Biochemist: The target is a DinB family protein: MISYQVQSEKGFTDKIGELVCMLEHSRAVTITEVAELTQEELDECESGGNSIGMLLSHIAAIEYVHQVISFEHRDLTEEEMEEWGPALELGEKAQQKYHSLSIDEYLDVMEAIRDQTLELLKEKDDAWLYENREWPNGVSYNPYYLWFHVMEDEISHRGQIRSKLRAWNNKAAL

The starting antibody Fv, numbered sequentially along each chain, is: VH: QITLKESGPTLVKPTQTLTLTCTFSGFSFSIYSVELSWIRQPPGKALEWLASILFIEFDDYNPSLKSRLTVTKDTSKNQVVLTMTNMDPVDTATYYCARIDKRAFDYWGQGTLVTVSS VL: DIQMTQSPSSLSTSVGDRVTITCRASQDISKYLAWYQQKPGKAPKLLIYDASTLESGVASRFSGSGSGTDFTFTISSLQPEDVATYFCQQGGDILTTFGQGTKLEIK

Here is the predicted structure of the unmutated complex.
């Protein structure tokens, strides 16, 4: 059930709870739009483009990496890069890896990662969202920006998914 | 041991697109903590920063050149690629790949001279 | 963008002499200034970052000082292998910029 009210989710501090509400709303809309897709629809890909399956894997991988950066303050390990690198960078390796999978396989990964995100956020308070950090070039950021960006990335790629679904549905109507 | 190496063409004609590759080793390739930059030096002139790649969707470009520059990455090959469109003779320079840390460039490749001439 | 003005543009001095090079930033860059050595046909080598912190493995005769807009690089006793071009770089802004360099020669 999609809610149209931003409220602080129970079990979290005030600002984190509002962030969680927005993350979960964005995810709920994504799921509503993709839950009935067939393998053919998920795999459809123009030469050099990204399939819906690749975009769903990308959304999951972006969330995973933001867990590592925001909670563990470290780079991905070599093993994590092997697992998630294709989804993060997209391109040919992603096309080879994210093919011939069901919608449930994509959604299960997204759910597992989101469940971990929620457990990690329960351990933090609103002050953590504003912790000042810097990238190597001196640009400042904080965990609040990082988790906003996870939502921003999902919303942006959902727009790409919608465009592909409209193109697919137009072909089917002919 | 940390190494960076630039590769690509040494001669390009005006209006063509330049593609340069930086291959690195000796540190873990990370989408989030490794920041690599492209920097060029025209003969006898000051260094000019072109672009930086901070590996998860965070690229920065010199504003005066932004419309001509693209950086991309391939984590499986430990490579960063610079593409620069519409080359002109004034773009003749040595092109460097460098790692940024603590707001400075602590490791540099040896550089590759690119000459733009008809 | 932040302009870096280096002085002098060239310098000729004797082995054992003290060498001083200055950099001025057009805006306050706090301590975020680096110094590089570049020999002909070679890539730059980082000597100093954060205005005064010596990079690992760099000889102690090199030093830096300053903050804000005015910065100084010093070689306490010039050695023959120090013949090179030296330049500064500001890291106070994302659009990082470099000084034009100072060519150092031995008489």
């Amino acid at each position: 059930m999609i809610s149209y009210q931003v409220q602080s989710e129970k079990g979290f501090t005030d600002k984190i709870g509002e962030l969680v509400c927005m993350l979960e709303h964005s995810r709920a809309v994504t799921i509503t739009e993709v839950a009935e897709l067939t393998q053919e629809e998920l795999d459809e890909c123009e030469s050099g483009g990204n399939s819906i399956g690749m975009l769903l894997s990308h959304i999951a991988a972006i969330e995973y990496v933001h867990q590592v950066i925001s909670f563990e303050h470290r780079d991905l390990t070599e093993e994590e890069m092997e697992e998630w690198g294709p989804a993060l960078e997209l391109g040919e390796k992603a096309q080879q890896k994210y093919h011939s999978l069901s919608i449930d396989e994509y959604l299960d990964v997204m759910e597992a990662i989101r469940d971990q995100t929620l457990e990690l956020l329960k351990e933090k308070d609103d002050a953590w969202l504003y912790e000042n950090r810097e990238w190597p070039n001196g640009v400042s950021y904080n965990p609040y920006y990082l988790w906003f960006h996870v939502m921003e990335d999902e919303i942006s790629h959902r727009g790409q998914i919608r465009s592909k679904l409209r193109a697919w549905n137009n072909k089917a109507a002919l | 041991q940390i190494t960076l190496k630039e590769s690509g063409p040494t001669l390009v004609k005006p209006t063509q697109t330049l593609t340069l590759t930086c291959t690195f080793s000796g540190f873990s390739f990370s989408i989030y903590s490794v920041e690599l930059s492209w920097i060029r030096q025209p003969p006898g002139k000051a260094l000019e920063w072109l672009a930086s790649i901070l590996f998860i969707e965070f690229d920065d470009y010199n504003p005066s050149l932004k419309s001509r520059l693209t950086v991309t990455k391939d984590t499986s090959k430990n490579q960063v690629v610079l593409t620069m469109t519409n080359m002109d003779p004034v773009d003749t320079a040595t092109y460097y790949c460098a790692r940024i840390d603590k707001r400075a460039f602590d490791y540099w490749g040896q550089g590759t001279l690119v000459t733009v001439s008809s | 963008d932040i302009q870096m003005t280096q002085s002098p543009s060239s310098l000729s001095t004797s082995v054992g002499d003290r060498v001083t090079i200055t950099c001025r930033a057009s805006q306050d860059i706090s301590k975020y200034l680096a110094w590089y050595q570049q020999k002909p046909g070679k890539a730059p080598k980082l000597l100093i970052y954060d205005a005064s912190t010596l990079e690992s493995g760099v000889a102690s005769r090199f030093s830096g000082s300053g903050s804000g807009t005015d910065f100084t690089f010093t070689i306490s006793s010039l050695q023959p292998e120090d013949v090179a071009t030296y330049f500064c770089q500001q890291g106070g802004d994302i659009l990082t910029t470099f000084g034009q360099g100072t060519k150092l020669e031995i008489k």

Structural biologist: All the structures and binding effects here are computed predictions, not laboratory measurements.

Biochemist: Take heavy-chain L54Q+R103W. L54 rests against target W135, while R103 forms a salt bridge with target E134 and hydrogen bonds to the backbone of P136 and G138. Is this mutant worth synthesizing for tighter binding?

Structural biologist: No, it is predicted to bind worse. It has no reliable pose, so I can only infer that losing the charge pair, the nonpolar contact or both is costly.

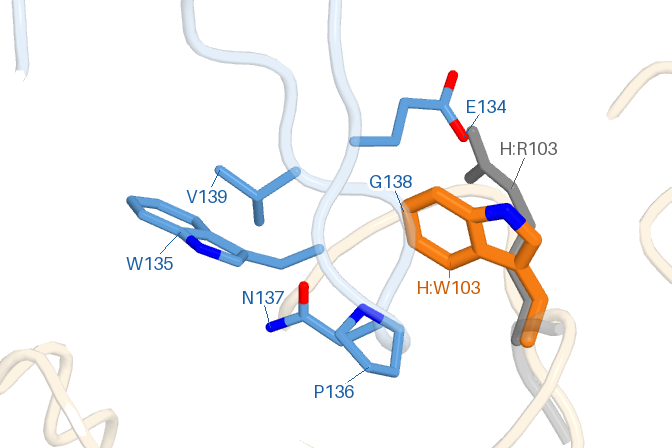
Heavy-chain R103W, overlaid on the earlier pose beside target E134 through V139, with the old side chain gray, the new orange and the target blue. Each close-up shows one of several predicted models, with close polar atoms joined by dashes; the text goes by what most predictions agree on, which may be fewer bonds.

Biochemist: What is the effect of heavy-chain L54F+R103G, at those same contacts?

Structural biologist: Negative, by prediction, and again the placement is uncertain. Both mutants remove the salt bridge, which suggests it matters, but both also change position 54.

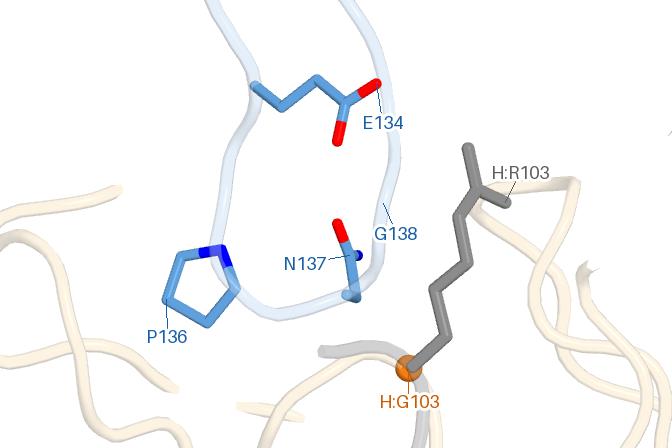
Heavy-chain R103G near target E134, P136, N137 and G138.

Biochemist: Heavy-chain S33 hydrogen bonds to target D75, and heavy-chain F58 touches target W135, Y145 and H149. Does S33Y+F58I make the antibody stickier?

Structural biologist: No, I expect it to be less sticky. Crowding at 33 or lost aromatic contact at 58 could be responsible, but there is no dependable pose to inspect.

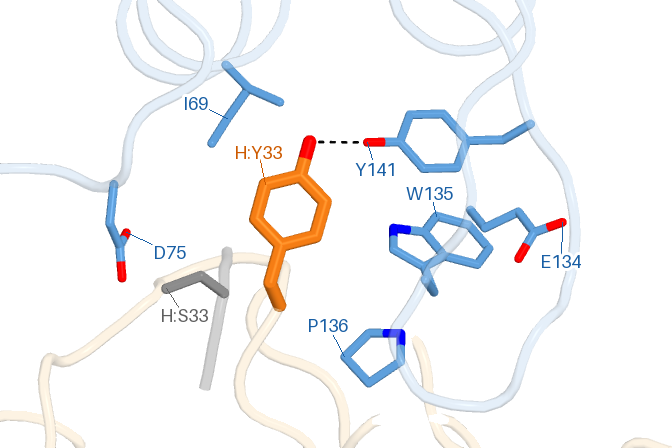
Heavy-chain S33Y among target I69, D75, W135 and Y141.

Biochemist: Does heavy-chain L54I alone improve complementarity where the leucine meets target W135?

Structural biologist: No, modelled binding is about unchanged. Isoleucine, similarly sized and nonpolar, keeps that contact. The starting design remains the current lead.

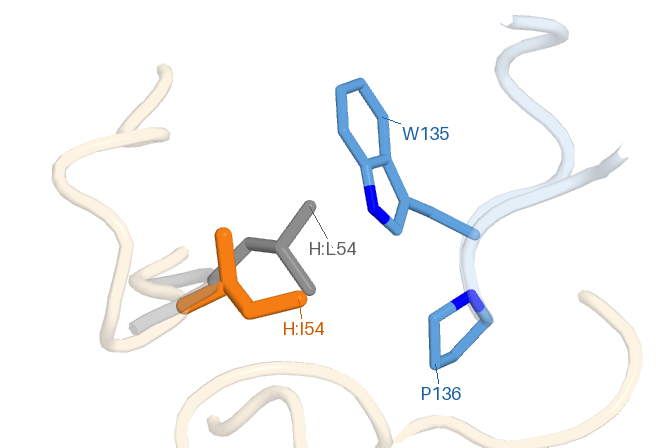
Heavy-chain L54I beside target W135 and P136.

Biochemist: Heavy-chain E57, in CDR-H2, hydrogen bonds to target H58 and H149 and lies near D153. Tell me plainly whether E57Y helps or harms.

Structural biologist: It helps greatly in the prediction, giving us a new lead. The pose shifts, and tyrosine hydrogen bonds to target H66 while contacting I69, W135, L146 and H149. It probably both relieves repulsion from D153 and fills a largely nonpolar site.

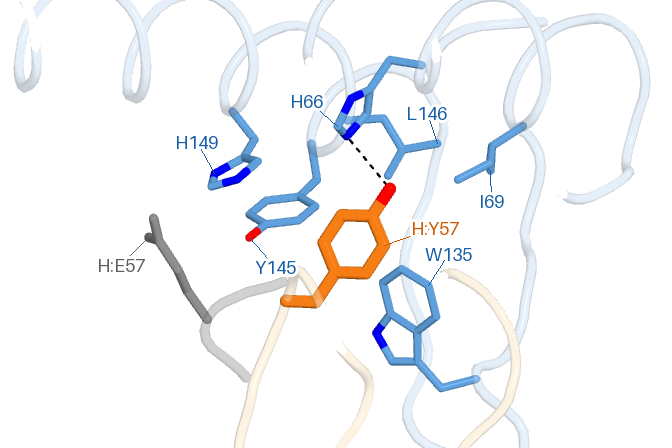
Heavy-chain E57Y among target H66, W135, L146 and H149, with the old binder overlaid on the new pose.

Biochemist: Heavy-chain E35 and I100 both touch target P136 and N137, and E35 hydrogen bonds to N137. Estimate whether E35L+I100M improves, impairs or maintains binding.

Structural biologist: It improves predicted binding, so both swaps carry forward. The new residues keep touching that target pair, without the hydrogen bonds. Nonpolar side chains may suit this loop better than a partly buried charge, though I cannot credit either swap alone.

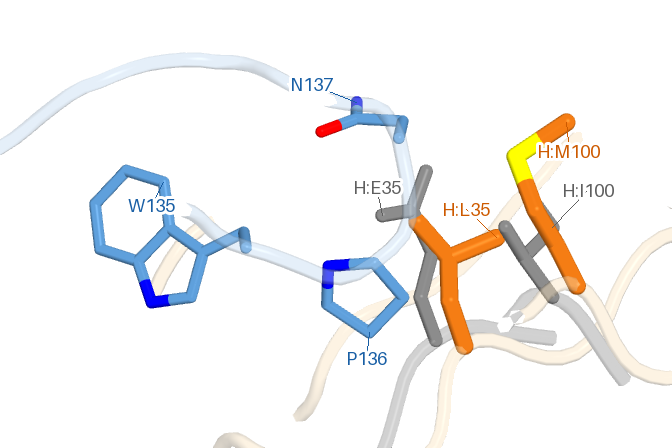
Heavy-chain E35L+I100M beside target W135, P136 and N137.

Biochemist: Heavy-chain Y32 now contacts target I69, R74, D75 and W135 and hydrogen bonds to the backbone of H73 and R74. Heavy-chain Y57 meets target H66, I69, W135 and L146. Is Y32H+Y57S worth making?

Structural biologist: No, it is expected to bind worse. Histidine keeps target I69 and hydrogen bonds to Y141, but serine retains only W135. Emptying the space around position 57 is a plausible cause.

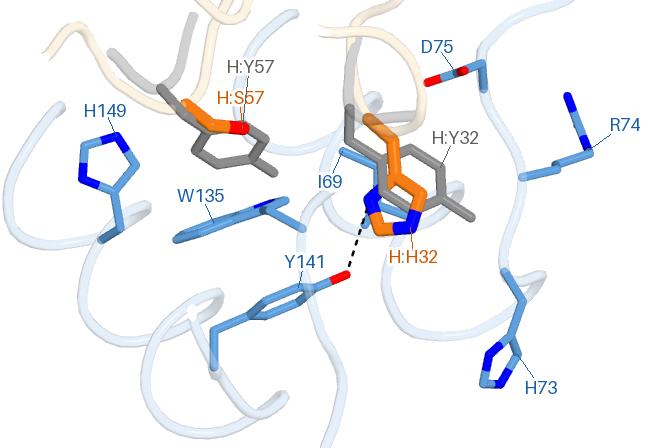
Heavy-chain Y32H+Y57S near target I69, D75, W135 and Y141.

Biochemist: Consider heavy-chain I31S+Y32S+S33D+F55W. I31 touches target I69, L76 and M81; Y32 and S33 engage target D75; F55 lies against target M81, L88 and E89. The effect?

Structural biologist: Neutral, as computed, so the current lead stays. S31 hydrogen bonds to target D75, S32 touches target I69, and W55 covers target I62, V65, H66 and I69. However, D33 brings a negative charge near D75, possibly cancelling gains elsewhere.

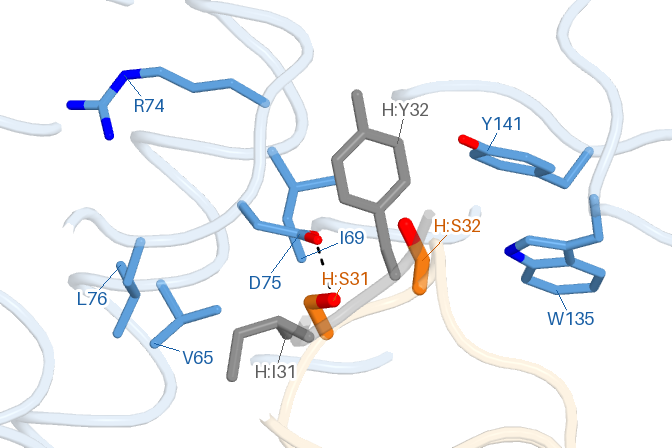
Heavy-chain I31S+Y32S near target I69, R74, D75 and L76.

Biochemist: Heavy-chain I56 only grazes target I62, V65, H66 and H149, while its neighbors reach target W135, L88 and L146, among others. Is heavy-chain L54M+F55Y+I56F+Y57I stickier?

Structural biologist: No, it is modelled as less sticky. On the target, methionine touches W135 and P136, tyrosine E89, phenylalanine H58, I62 and L88, and isoleucine only W135. The added contacts may not repay the loss of Y57's ring and hydrogen bond.

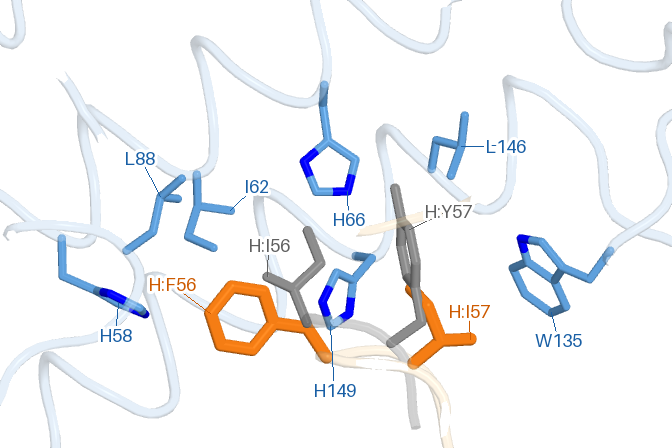
Heavy-chain I56F+Y57I among target H58, I62, H66, L88 and W135.

Biochemist: Does heavy-chain Y32S+I56D+Y57I+F58Y improve complementarity? The old residues' target contacts include D75, a glancing I62, H66 and W135, respectively.

Structural biologist: No, predicted binding worsens. S32 hydrogen bonds to target D75, Y58 to target N137, and I57 touches target W135, Y145 and H149. But the bond to H66 disappears and D56 approaches target D153, so missing tyrosine and renewed repulsion are both suspects.

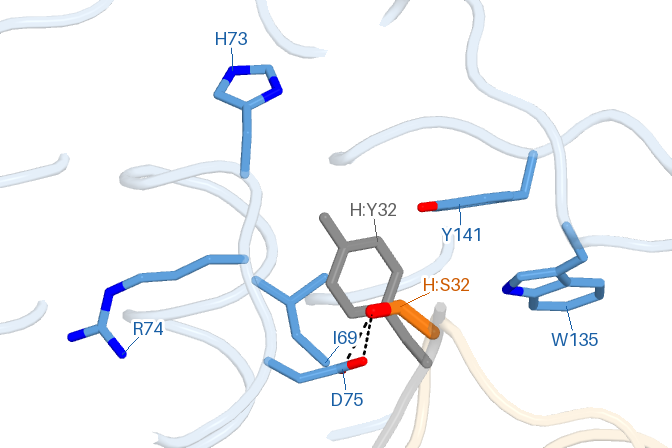
Heavy-chain Y32S near target I69, H73, R74 and D75.

Biochemist: Heavy-chain S30 hydrogen bonds to target D75. Plainly, does S30A help or harm?

Structural biologist: Neither, really, in the prediction, and the current lead stands. Alanine still touches D75, suggesting this particular hydrogen bond is dispensable.

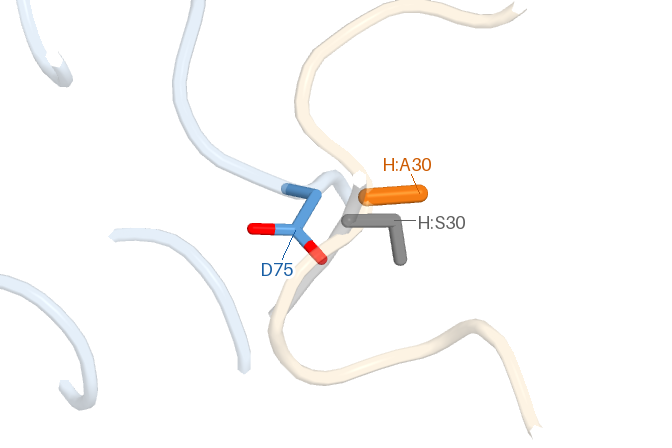
Heavy-chain S30A beside target D75.

Biochemist: What is your estimate for heavy-chain S30V+I31S+I56N with light-chain I94T? On the target, the serine bonds to D75, and the three isoleucines respectively touch the patch around L76, brush the one around H66, and contact V139.

Structural biologist: Binding is predicted to improve, making this the current lead. Heavy-chain V30 reaches target M81, L88 and E89, while S31 takes over hydrogen bonding to target D75. Heavy-chain N56 skims target H149, and light-chain T94 skims target N137 and V139. Exchanging polar and nonpolar roles at 30 and 31 may match the surface better, but no swap is isolated.

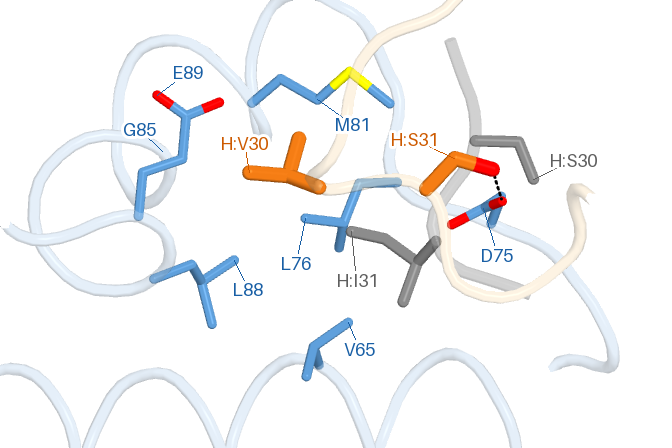
Heavy-chain S30V+I31S near target D75, M81, L88 and E89.

Biochemist: Heavy-chain Y32 now lies against target V65, H66 and I69, while heavy-chain F55 has no consistent partner. Is Y32T+F55W worth synthesizing?

Structural biologist: Yes, it is expected to bind better and becomes the current lead. T32 touches target I69 and Y141, W55 covers target I62, V65 and H66, and heavy-chain N56 gains a hydrogen bond to target H149. Shrinking residue 32 may free that helix surface for tryptophan. The similar pairing in the earlier neutral mutant may have been offset by S33D.

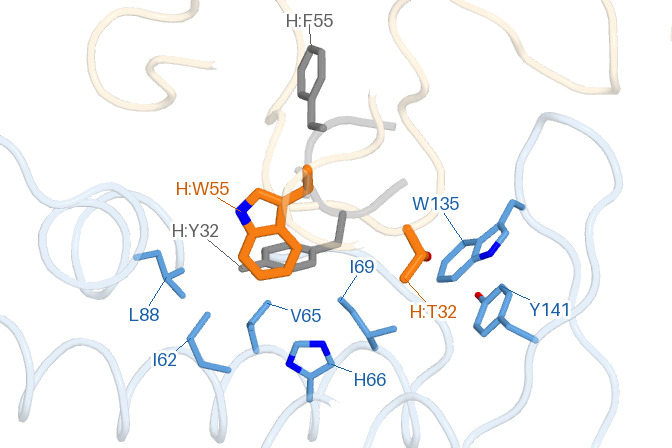
Heavy-chain Y32T+F55W among target I62, V65, H66, I69 and Y141.

Biochemist: With heavy-chain N56 bonded to target H149, and light-chain T94 grazing target N137 and V139, what is the effect of N56P+T94V?

Structural biologist: Negative, as modelled, so neither is kept. Valine grazes the same residues, while proline touches H149 without the hydrogen bond. Heavy-chain W55 also loses target I62 and V65, perhaps because proline reshapes its loop.

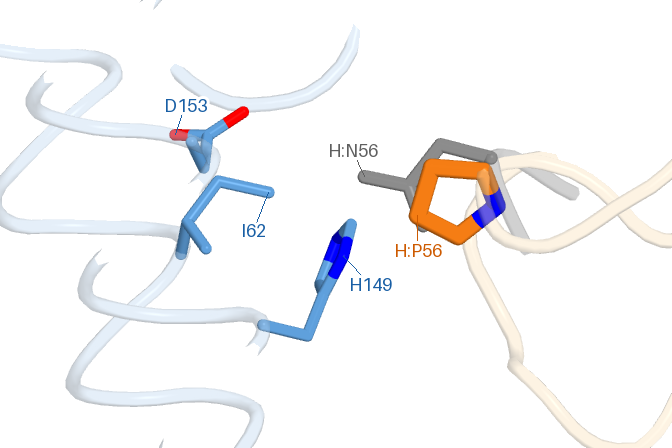
Heavy-chain N56P near target I62, H149 and D153.

Biochemist: Heavy-chain V30 and L54 rest on target L88 and W135, respectively. Does V30I+L54P make it stickier?

Structural biologist: No, it is predicted to be about equally sticky, and the current lead stays. Isoleucine adds target M81 and E89, whereas proline makes no steady contact. A gain and a loss may cancel.

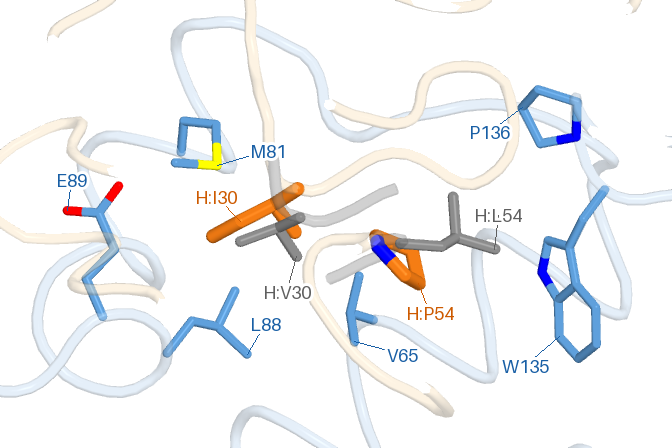
Heavy-chain V30I+L54P near target M81, L88, E89 and W135.

Biochemist: Which design is best overall?

Structural biologist: The one carrying heavy-chain S30V+I31S+Y32T+E35L+F55W+I56N+E57Y+I100M and light-chain I94T. It is predicted to bind far better than the start, with a confidently modelled interface: VH: QITLKESGPTLVKPTQTLTLTCTFSGFSFVSTSVLLSWIRQPPGKALEWLASILWNYFDDYNPSLKSRLTVTKDTSKNQVVLTMTNMDPVDTATYYCARMDKRAFDYWGQGTLVTVSS VL: DIQMTQSPSSLSTSVGDRVTITCRASQDISKYLAWYQQKPGKAPKLLIYDASTLESGVASRFSGSGSGTDFTFTISSLQPEDVATYFCQQGGDTLTTFGQGTKLEIK

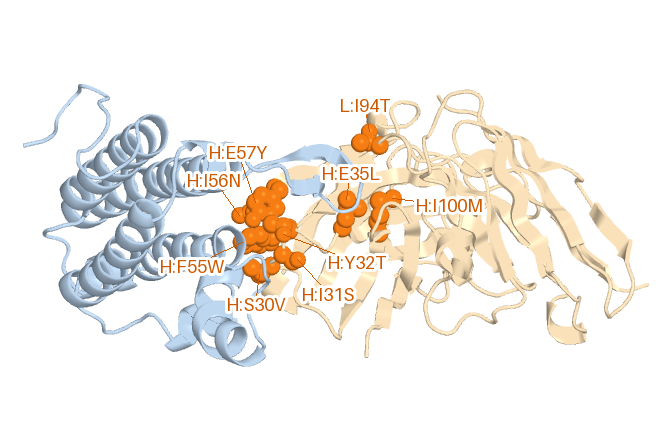
The whole final complex, with the target pale blue, the binder pale orange and side chains that differ from the start as orange spheres.

Biochemist: So what does this target want from a binder?

Structural biologist: The predictions favor an interface carried by the heavy chain. The clearest preference is tyrosine at 57, hydrogen bonding to target H66 amid W135, Y145, L146 and H149. Combined swaps support tryptophan at 55 against target I62, V65 and H66, a small residue at 32, and neutral, polar asparagine at 56 for target H149. They also support valine at 30 against target L88, serine at 31 for target D75, and nonpolar residues at 35 and 100 over target P136 and N137.

The favored design retains heavy-chain S33 for target D75, L54 and F58 against target W135, and R103 paired with target E134. The predictions argue against acidic side chains near target D75 or D153, replacing heavy-chain Y57 or R103, and proline at heavy-chain 56, although most of those warnings come from mutants with several swaps.